# An antibody Fv against an archaeal zinc-ribbon protein

The starting design is an antibody Fv that sits against helices and loops of an archaeal DUF2116 family Zn-ribbon domain-containing protein, mostly through its heavy chain.

Starting design: VH: EVQLVESGGGLVKPGGSLRLSCAASGFPFEFFATHWVRQTPEKRLEWVATILVDGSKTYFPDSVKGRFTISRDNAKNSLYLQMNSLRAEDTAVYYCARKIRPALLESPDGMKVWGQGTTVTVSS VL: DIVMTQTPLSLSVTPGQPASISCKSSQRLERRNGKSYLNWYLQKPGQSPQLLIYYGSNRASGVPDRFSGSGSGTDFTLKISRVEAEDVGVYYCMQDLDLRLTFGGGTKVEIK

Target: MNCEICGKSTDNYICDRCNRIMKKVIGEVGSDVWEKMDDCKYIYPMIRRVAEGDLRTQDVVNSILKGEID

All structures and binding effects here come from computer modelling, not measurement. Residues are numbered sequentially along each chain.

Heavy-chain F31 rests on the target's hydrophobic I14, M22 and I26. CDR-H2 lies along the target helix bearing S31, D32, W34 and E35, while CDR-H3 reaches toward target K41 and Y44. Light-chain R31 and Y37 hold target D38. Each mutant is built from and compared with the reference, the best design so far.

## CDR-L1 and CDR-H3

What does light-chain R32Y do?

It ranks about the same as the start, which remains the reference. The arginine lies against target D70 and the tyrosine finds no lasting partner, so this contact appears dispensable.

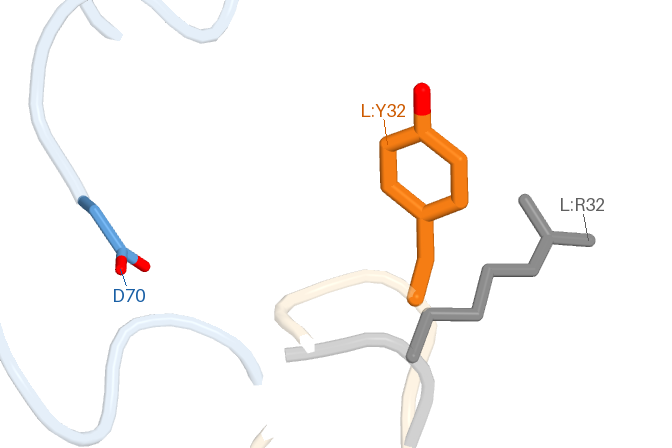
Light-chain R32Y near target D70, with the old side chain gray, the new one orange and target residues blue. The close-ups each come from a single predicted structure, whose polar contacts are dashed; only those that persist from model to model count as bonds in the text.

How does heavy-chain L104Q fare?

Computed binding hardly moves, and leucine stays. Its packing against target Y44 gives way to glancing contacts with E4, C40 and Y44, apparently at little cost.

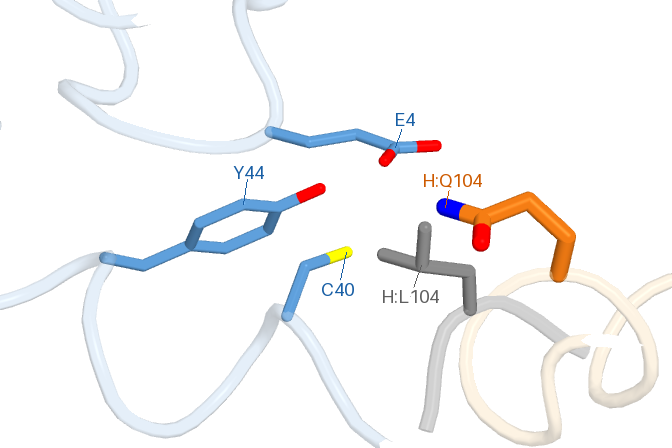
Heavy-chain L104Q with target E4, C40 and Y44.

## CDR-H2 and the acidic helix

What happens with heavy-chain L52N?

The mutant ranks far worse and is dropped. Leucine covers target S31 and E35, and the more polar asparagine may do so less well. However, the mutant cannot be placed reliably on the target, so no contacts confirm this.

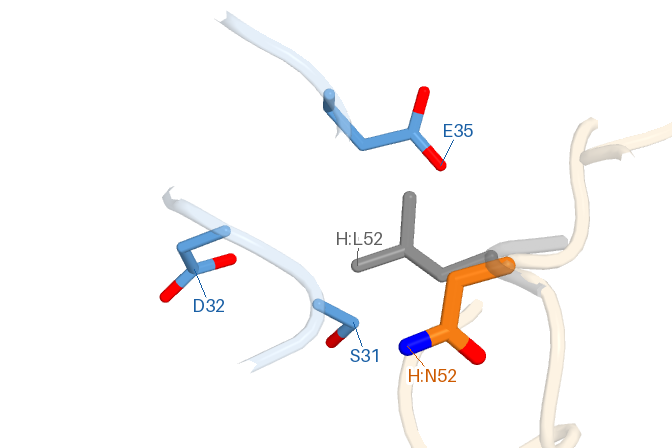
Heavy-chain L52N laid onto the earlier design's pose, beside target S31, D32 and E35.

What about heavy-chain L52Y with heavy-chain G110R?

The pair comes out ahead in the prediction and becomes the reference. Tyrosine keeps the packing against target S31 and E35, extends it to D32 and hydrogen-bonds to that carboxylate. In CDR-H3, arginine forms a salt bridge with target E4 where glycine had no partner. The backbone of heavy-chain V53 also gains a hydrogen bond to target E35. Either substitution, or both, could be responsible.

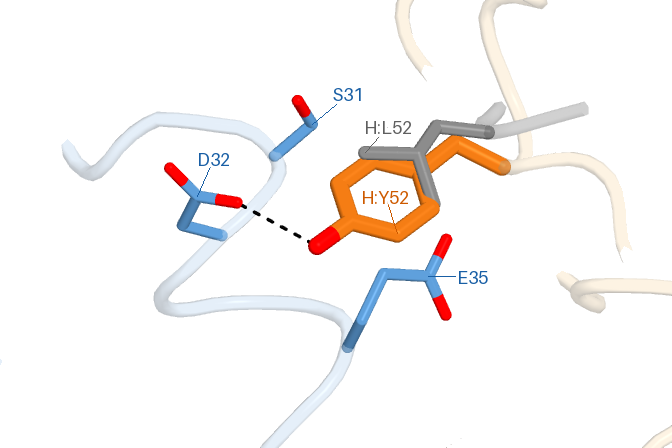
Heavy-chain L52Y with target S31, D32 and E35.

What follows from the charge reversal heavy-chain K57D?

The modelled interaction gets weaker, so lysine stays. Its salt bridge to target D32 disappears, and aspartate makes no lasting contact. A negative charge probably suits this acidic helix poorly.

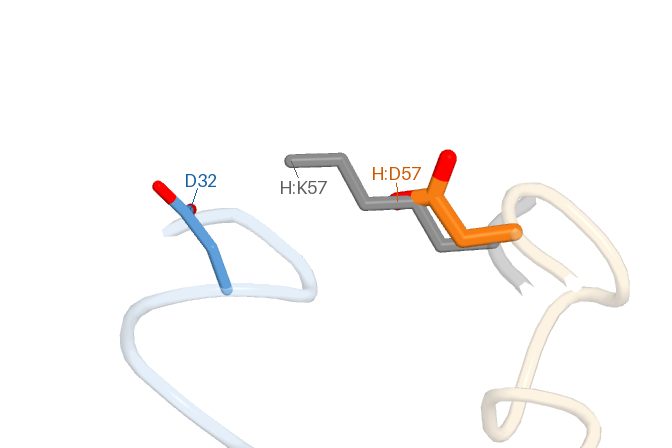
Heavy-chain K57D near target D32.

How do heavy-chain Y52N and light-chain R31L do together?

They rank lower, and neither is kept. Asparagine hydrogen-bonds to target S31 and meets E35 but gives up D32, while heavy-chain S56 loses its bond to target S31. In CDR-L1, arginine bonds to the backbone of target K36 in the reference, which a leucine side chain cannot do. Losses on either chain may contribute.

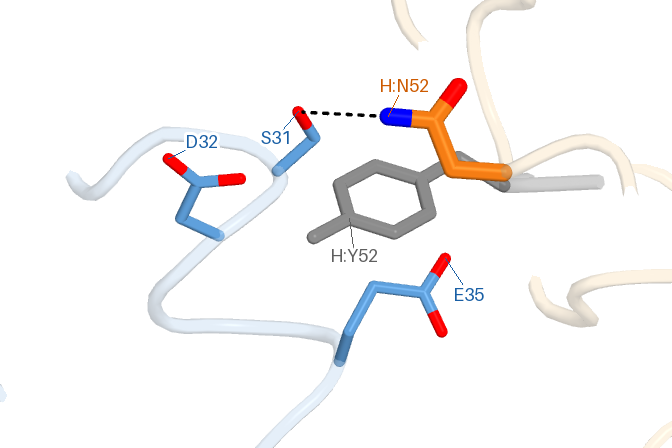
Heavy-chain Y52N beside target S31, D32 and E35.

And if heavy-chain Y52N is paired with heavy-chain R110H?

Computed binding goes down, leaving the reference unchanged. Asparagine again reaches target S31 and E35 but misses D32. Histidine trades the salt bridge with target E4 for packing and a hydrogen bond at Y13. The D32 loss shared by both Y52N mutants suggests that tyrosine's reach matters, though neither isolates it.

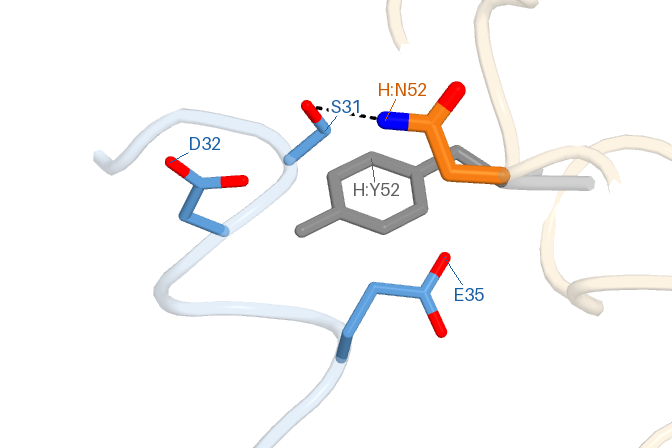
Heavy-chain Y52N with target S31, D32 and E35.

## CDR-H1 and nearby loops

What is the effect of heavy-chain F31G plus heavy-chain P102S?

This mutant comes out far behind in the prediction and is set aside. In the reference, phenylalanine lies against target N19, M22 and I26, with a backbone hydrogen bond to W34, whereas proline only grazes target D38. Removing the ring is the likelier cause, but the mutant yields no dependable complex to inspect.

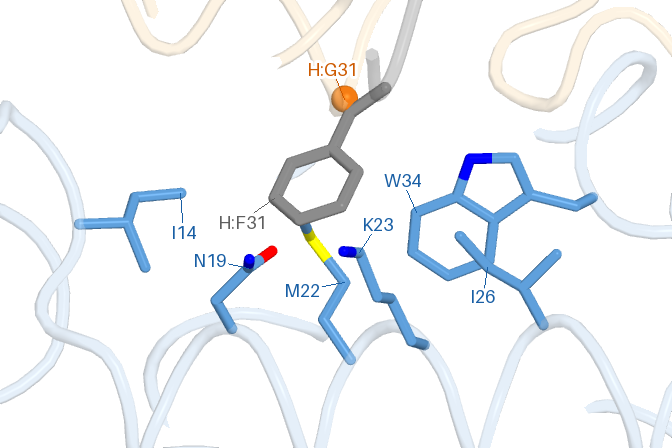
Heavy-chain F31G among target I14, N19, M22, K23, I26 and W34.

Where does heavy-chain A33V with heavy-chain Y52H land?

It ranks worse and is not kept. Valine, like alanine, only brushes target E35. Histidine still covers target S31 and D32, but bonds to S31 instead of D32 and leaves E35. Hydrogen bonds from heavy-chain V53, heavy-chain D54 and light-chain R31 also vanish, so the pair may disturb the wider fit.

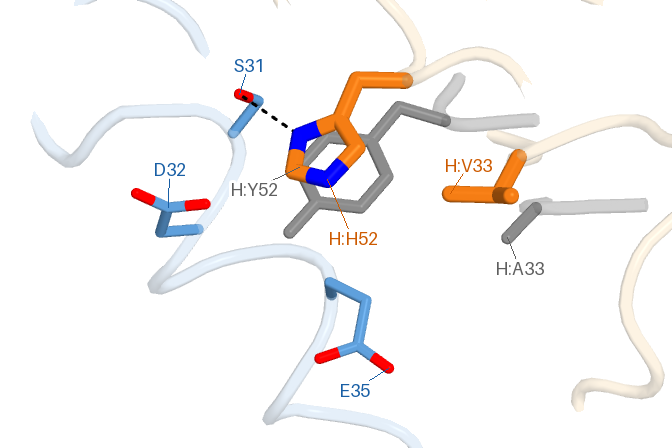
Heavy-chain Y52H and A33V with target S31, D32 and E35.

What do heavy-chain F27Y and F31R do?

Together they rank far lower and are discarded. Heavy-chain F27 only skims target Y13, while heavy-chain F31 occupies the patch around target M22 and I26. A charged arginine plausibly suits that hydrophobic surface poorly, although the mutant's placement is too uncertain to show it.

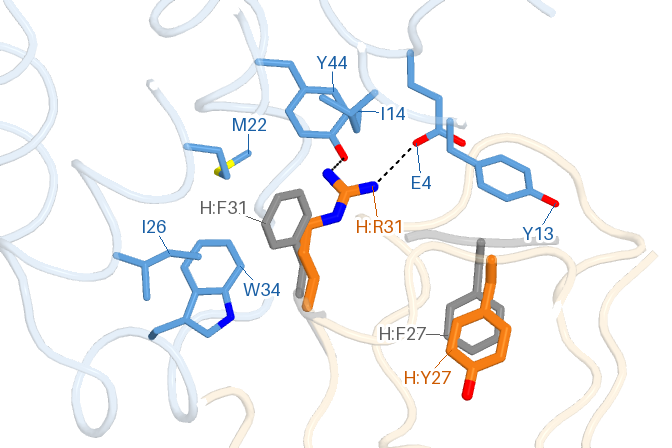
Heavy-chain F31R and F27Y with target residues including Y13, I14, M22, I26 and W34.

## The third CDRs and CDR-H2

Does heavy-chain I100P with light-chain D96N make a difference?

The modelled interaction is about as strong as before, and the reference stands. Neither original residue holds the target. Proline just reaches target D38, and asparagine stays out of contact. A new salt bridge from light-chain K35 to target D70 brings no evident net benefit.

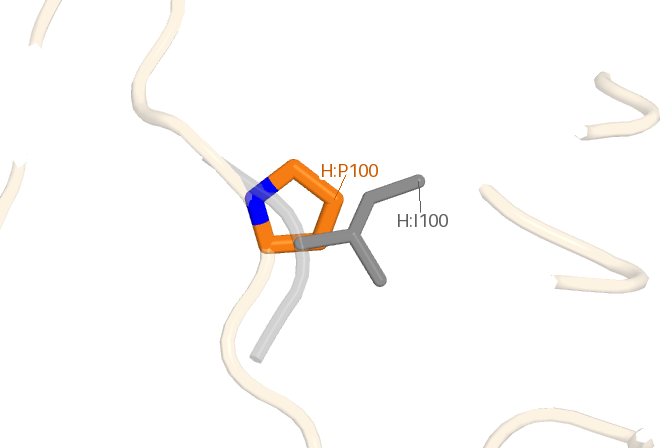
Heavy-chain I100P, with no target residue close enough to be drawn.

How about heavy-chain P102G?

It comes out level in the prediction, so proline stays. Glycine turns a faint contact with target D38 into a backbone-to-backbone hydrogen bond, and heavy-chain R101 also settles against that residue. Heavy-chain A103 and L104 lose their packing against target C40 and Y44, respectively, which may cancel the gain.

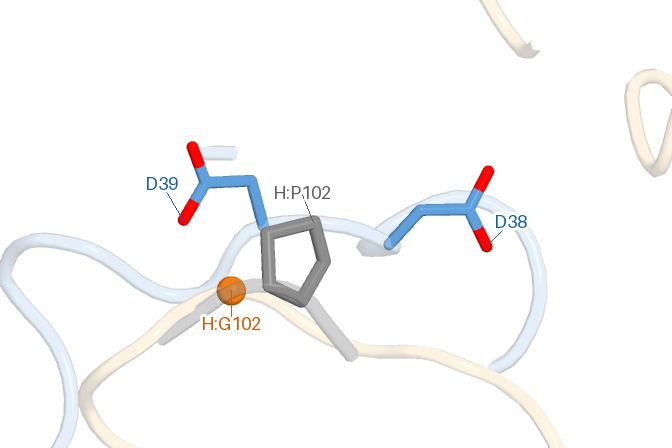
Heavy-chain P102G with target D38 and D39.

What does heavy-chain V53H change?

Computed binding goes up sharply, and this mutant becomes the reference. Valine in this CDR-H2 position contacts target W34 and bonds through its backbone to E35. Histidine keeps both, spreads against target I26, S31 and E35, and adds a side-chain hydrogen bond to E35. A flat ring with polar nitrogens seems to suit a site that is part hydrophobic and part acidic. The gain comes despite heavy-chain F31 easing off target N19, and light-chain L99 off target E35.

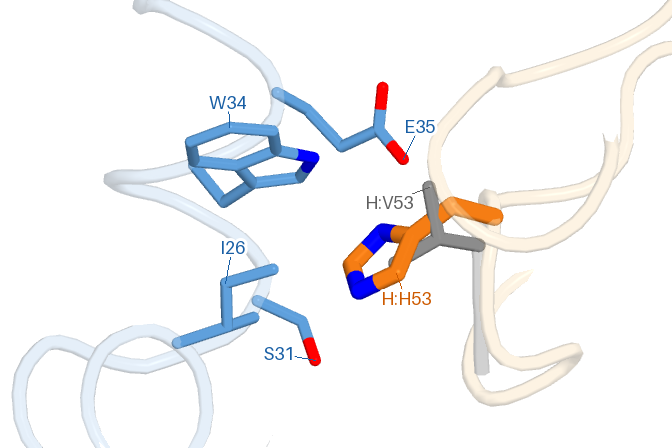
Heavy-chain V53H with target I26, S31, W34 and E35.

How does heavy-chain A103V compare?

The ranking is essentially unchanged, and alanine remains. Packing shifts from target D39 and K41 to C40, and light-chain L99 regains target E35, in what looks like an even exchange.

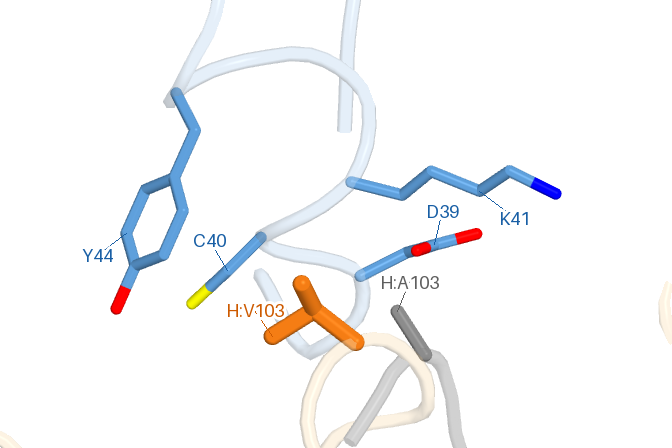
Heavy-chain A103V with target D39, C40, K41 and Y44.

What comes of heavy-chain H53M with heavy-chain A103Q?

The pair falls behind in the prediction and is dropped. Methionine retains target I26, W34 and the backbone bond to E35, but lacks histidine's side-chain bond and its packing against S31 and E35. Heavy-chain F31 also loses its backbone bond to target W34. Glutamine adds a hydrogen bond to target D39, so the methionine is the likelier source of the loss.

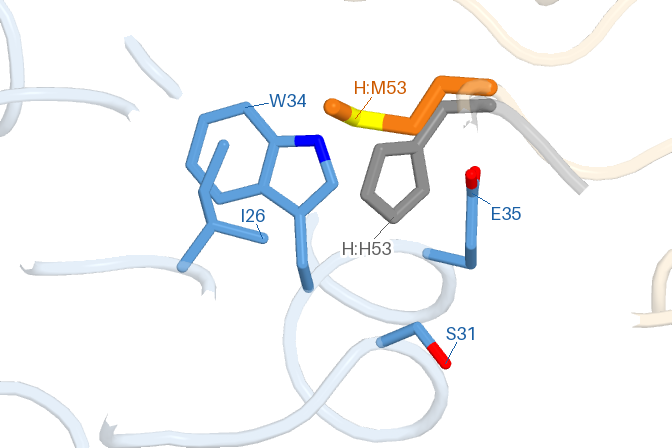
Heavy-chain H53M with target I26, S31, W34 and E35.

What if heavy-chain G26W is combined with heavy-chain K99D?

The modelled interaction weakens, and the reference holds. In CDR-H1, tryptophan meets target M1, but glycine's backbone bond to target Y13 is gone. Lysine engages both the carboxylate and the backbone of target E35, while the like-charged aspartate engages neither. Heavy-chain R101 also loses contacts with target W34 and M37. Repulsion is a plausible cause, though the two substitutions are not separated.

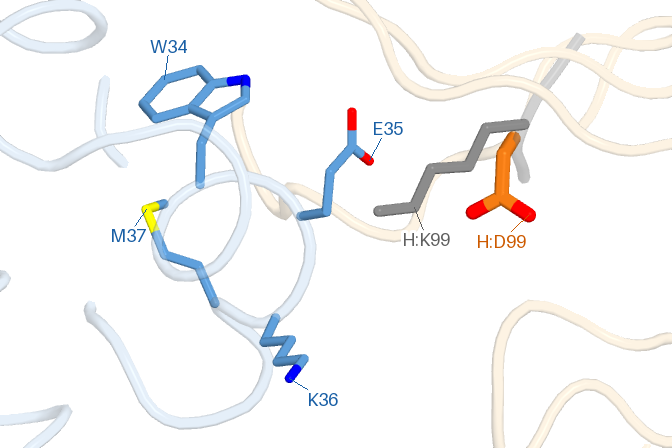
Heavy-chain K99D with target W34, E35, K36 and M37.

What does heavy-chain E106P bring?

It ranks higher and becomes the reference. Glutamate's salt bridge to target K41 is replaced by proline resting against target E4, and heavy-chain R110 loses its own bridge to that residue. Meanwhile, heavy-chain L104 gains packing against target W34 and a backbone hydrogen bond to Y44, and heavy-chain E30 settles against target K23. Proline's restricted backbone may shape CDR-H3 into a fit worth more than the lost charge pairs.

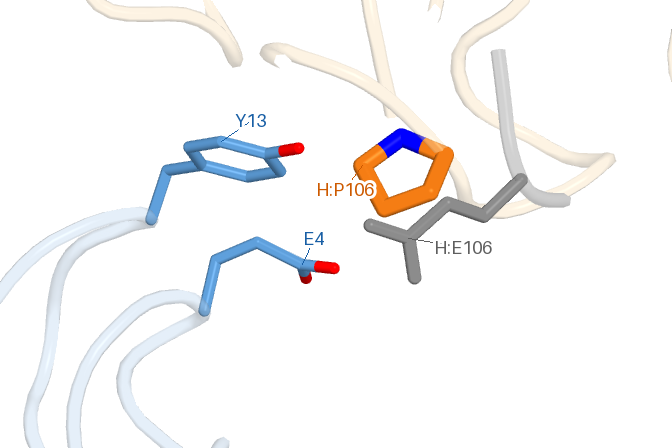
Heavy-chain E106P near target E4 and Y13, with the old binder laid onto the new pose.

How does light-chain L99W fare?

Computed binding goes down, so leucine stays. This CDR-L3 leucine only grazes target E35, and the bulkier tryptophan finds no stable contact. Light-chain Y55 shifts from target D39 to the backbone of D38, and heavy-chain R110 regains its bridge to target E4. These contacts do not clearly explain the decline.

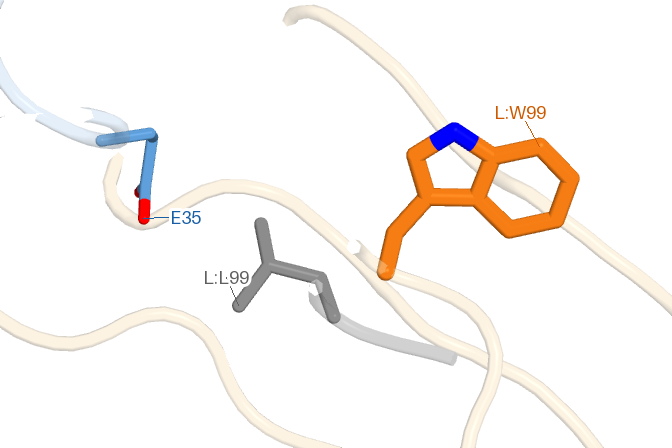
Light-chain L99W near target E35.

## The whole interface

The best design carries heavy-chain L52Y, V53H, E106P and G110R, and it ranks far better than the start, with a confidently predicted interface.

Final design: VH: EVQLVESGGGLVKPGGSLRLSCAASGFPFEFFATHWVRQTPEKRLEWVATIYHDGSKTYFPDSVKGRFTISRDNAKNSLYLQMNSLRAEDTAVYYCARKIRPALLPSPDRMKVWGQGTTVTVSS VL: DIVMTQTPLSLSVTPGQPASISCKSSQRLERRNGKSYLNWYLQKPGQSPQLLIYYGSNRASGVPDRFSGSGSGTDFTLKISRVEAEDVGVYYCMQDLDLRLTFGGGTKVEIK

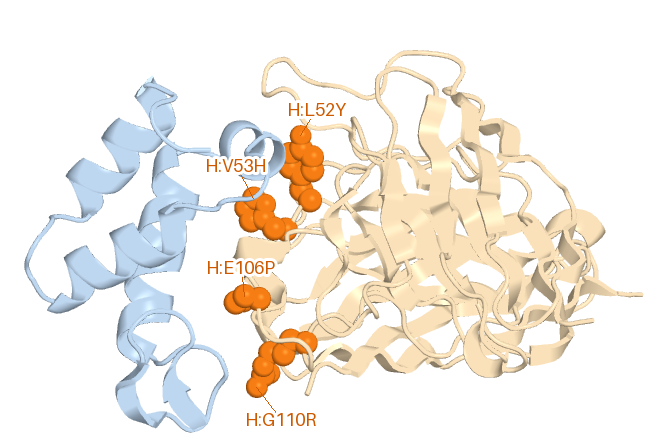
The final complex, with the target pale blue, the binder pale orange and the side chains that differ from the start as orange spheres.

What does this target want from a binder?

The predictions favor a hydrophobic ring at heavy-chain position 31, against target I14, M22 and I26. Along the acidic helix, they favor rings that both pack and hydrogen-bond: heavy-chain Y52 for target D32, and heavy-chain H53 for target I26, W34 and E35. Heavy-chain K57 and K99 supply positive charges for target D32 and E35, while polar CDR-L1 residues hold target D38. Proline is preferred to glutamate at heavy-chain position 106, possibly for loop shape. Heavy-chain R110 has no steady contact in the final complex, so its own value is uncertain.

Light-chain position 32 and heavy-chain positions 102 to 104 each tolerate the single substitution tried. The predictions disfavor mutants with glycine or arginine at heavy-chain 31, asparagine or histidine at heavy-chain 52, methionine in place of heavy-chain H53, tryptophan at light-chain 99, or aspartate in place of the lysines facing the acidic helix.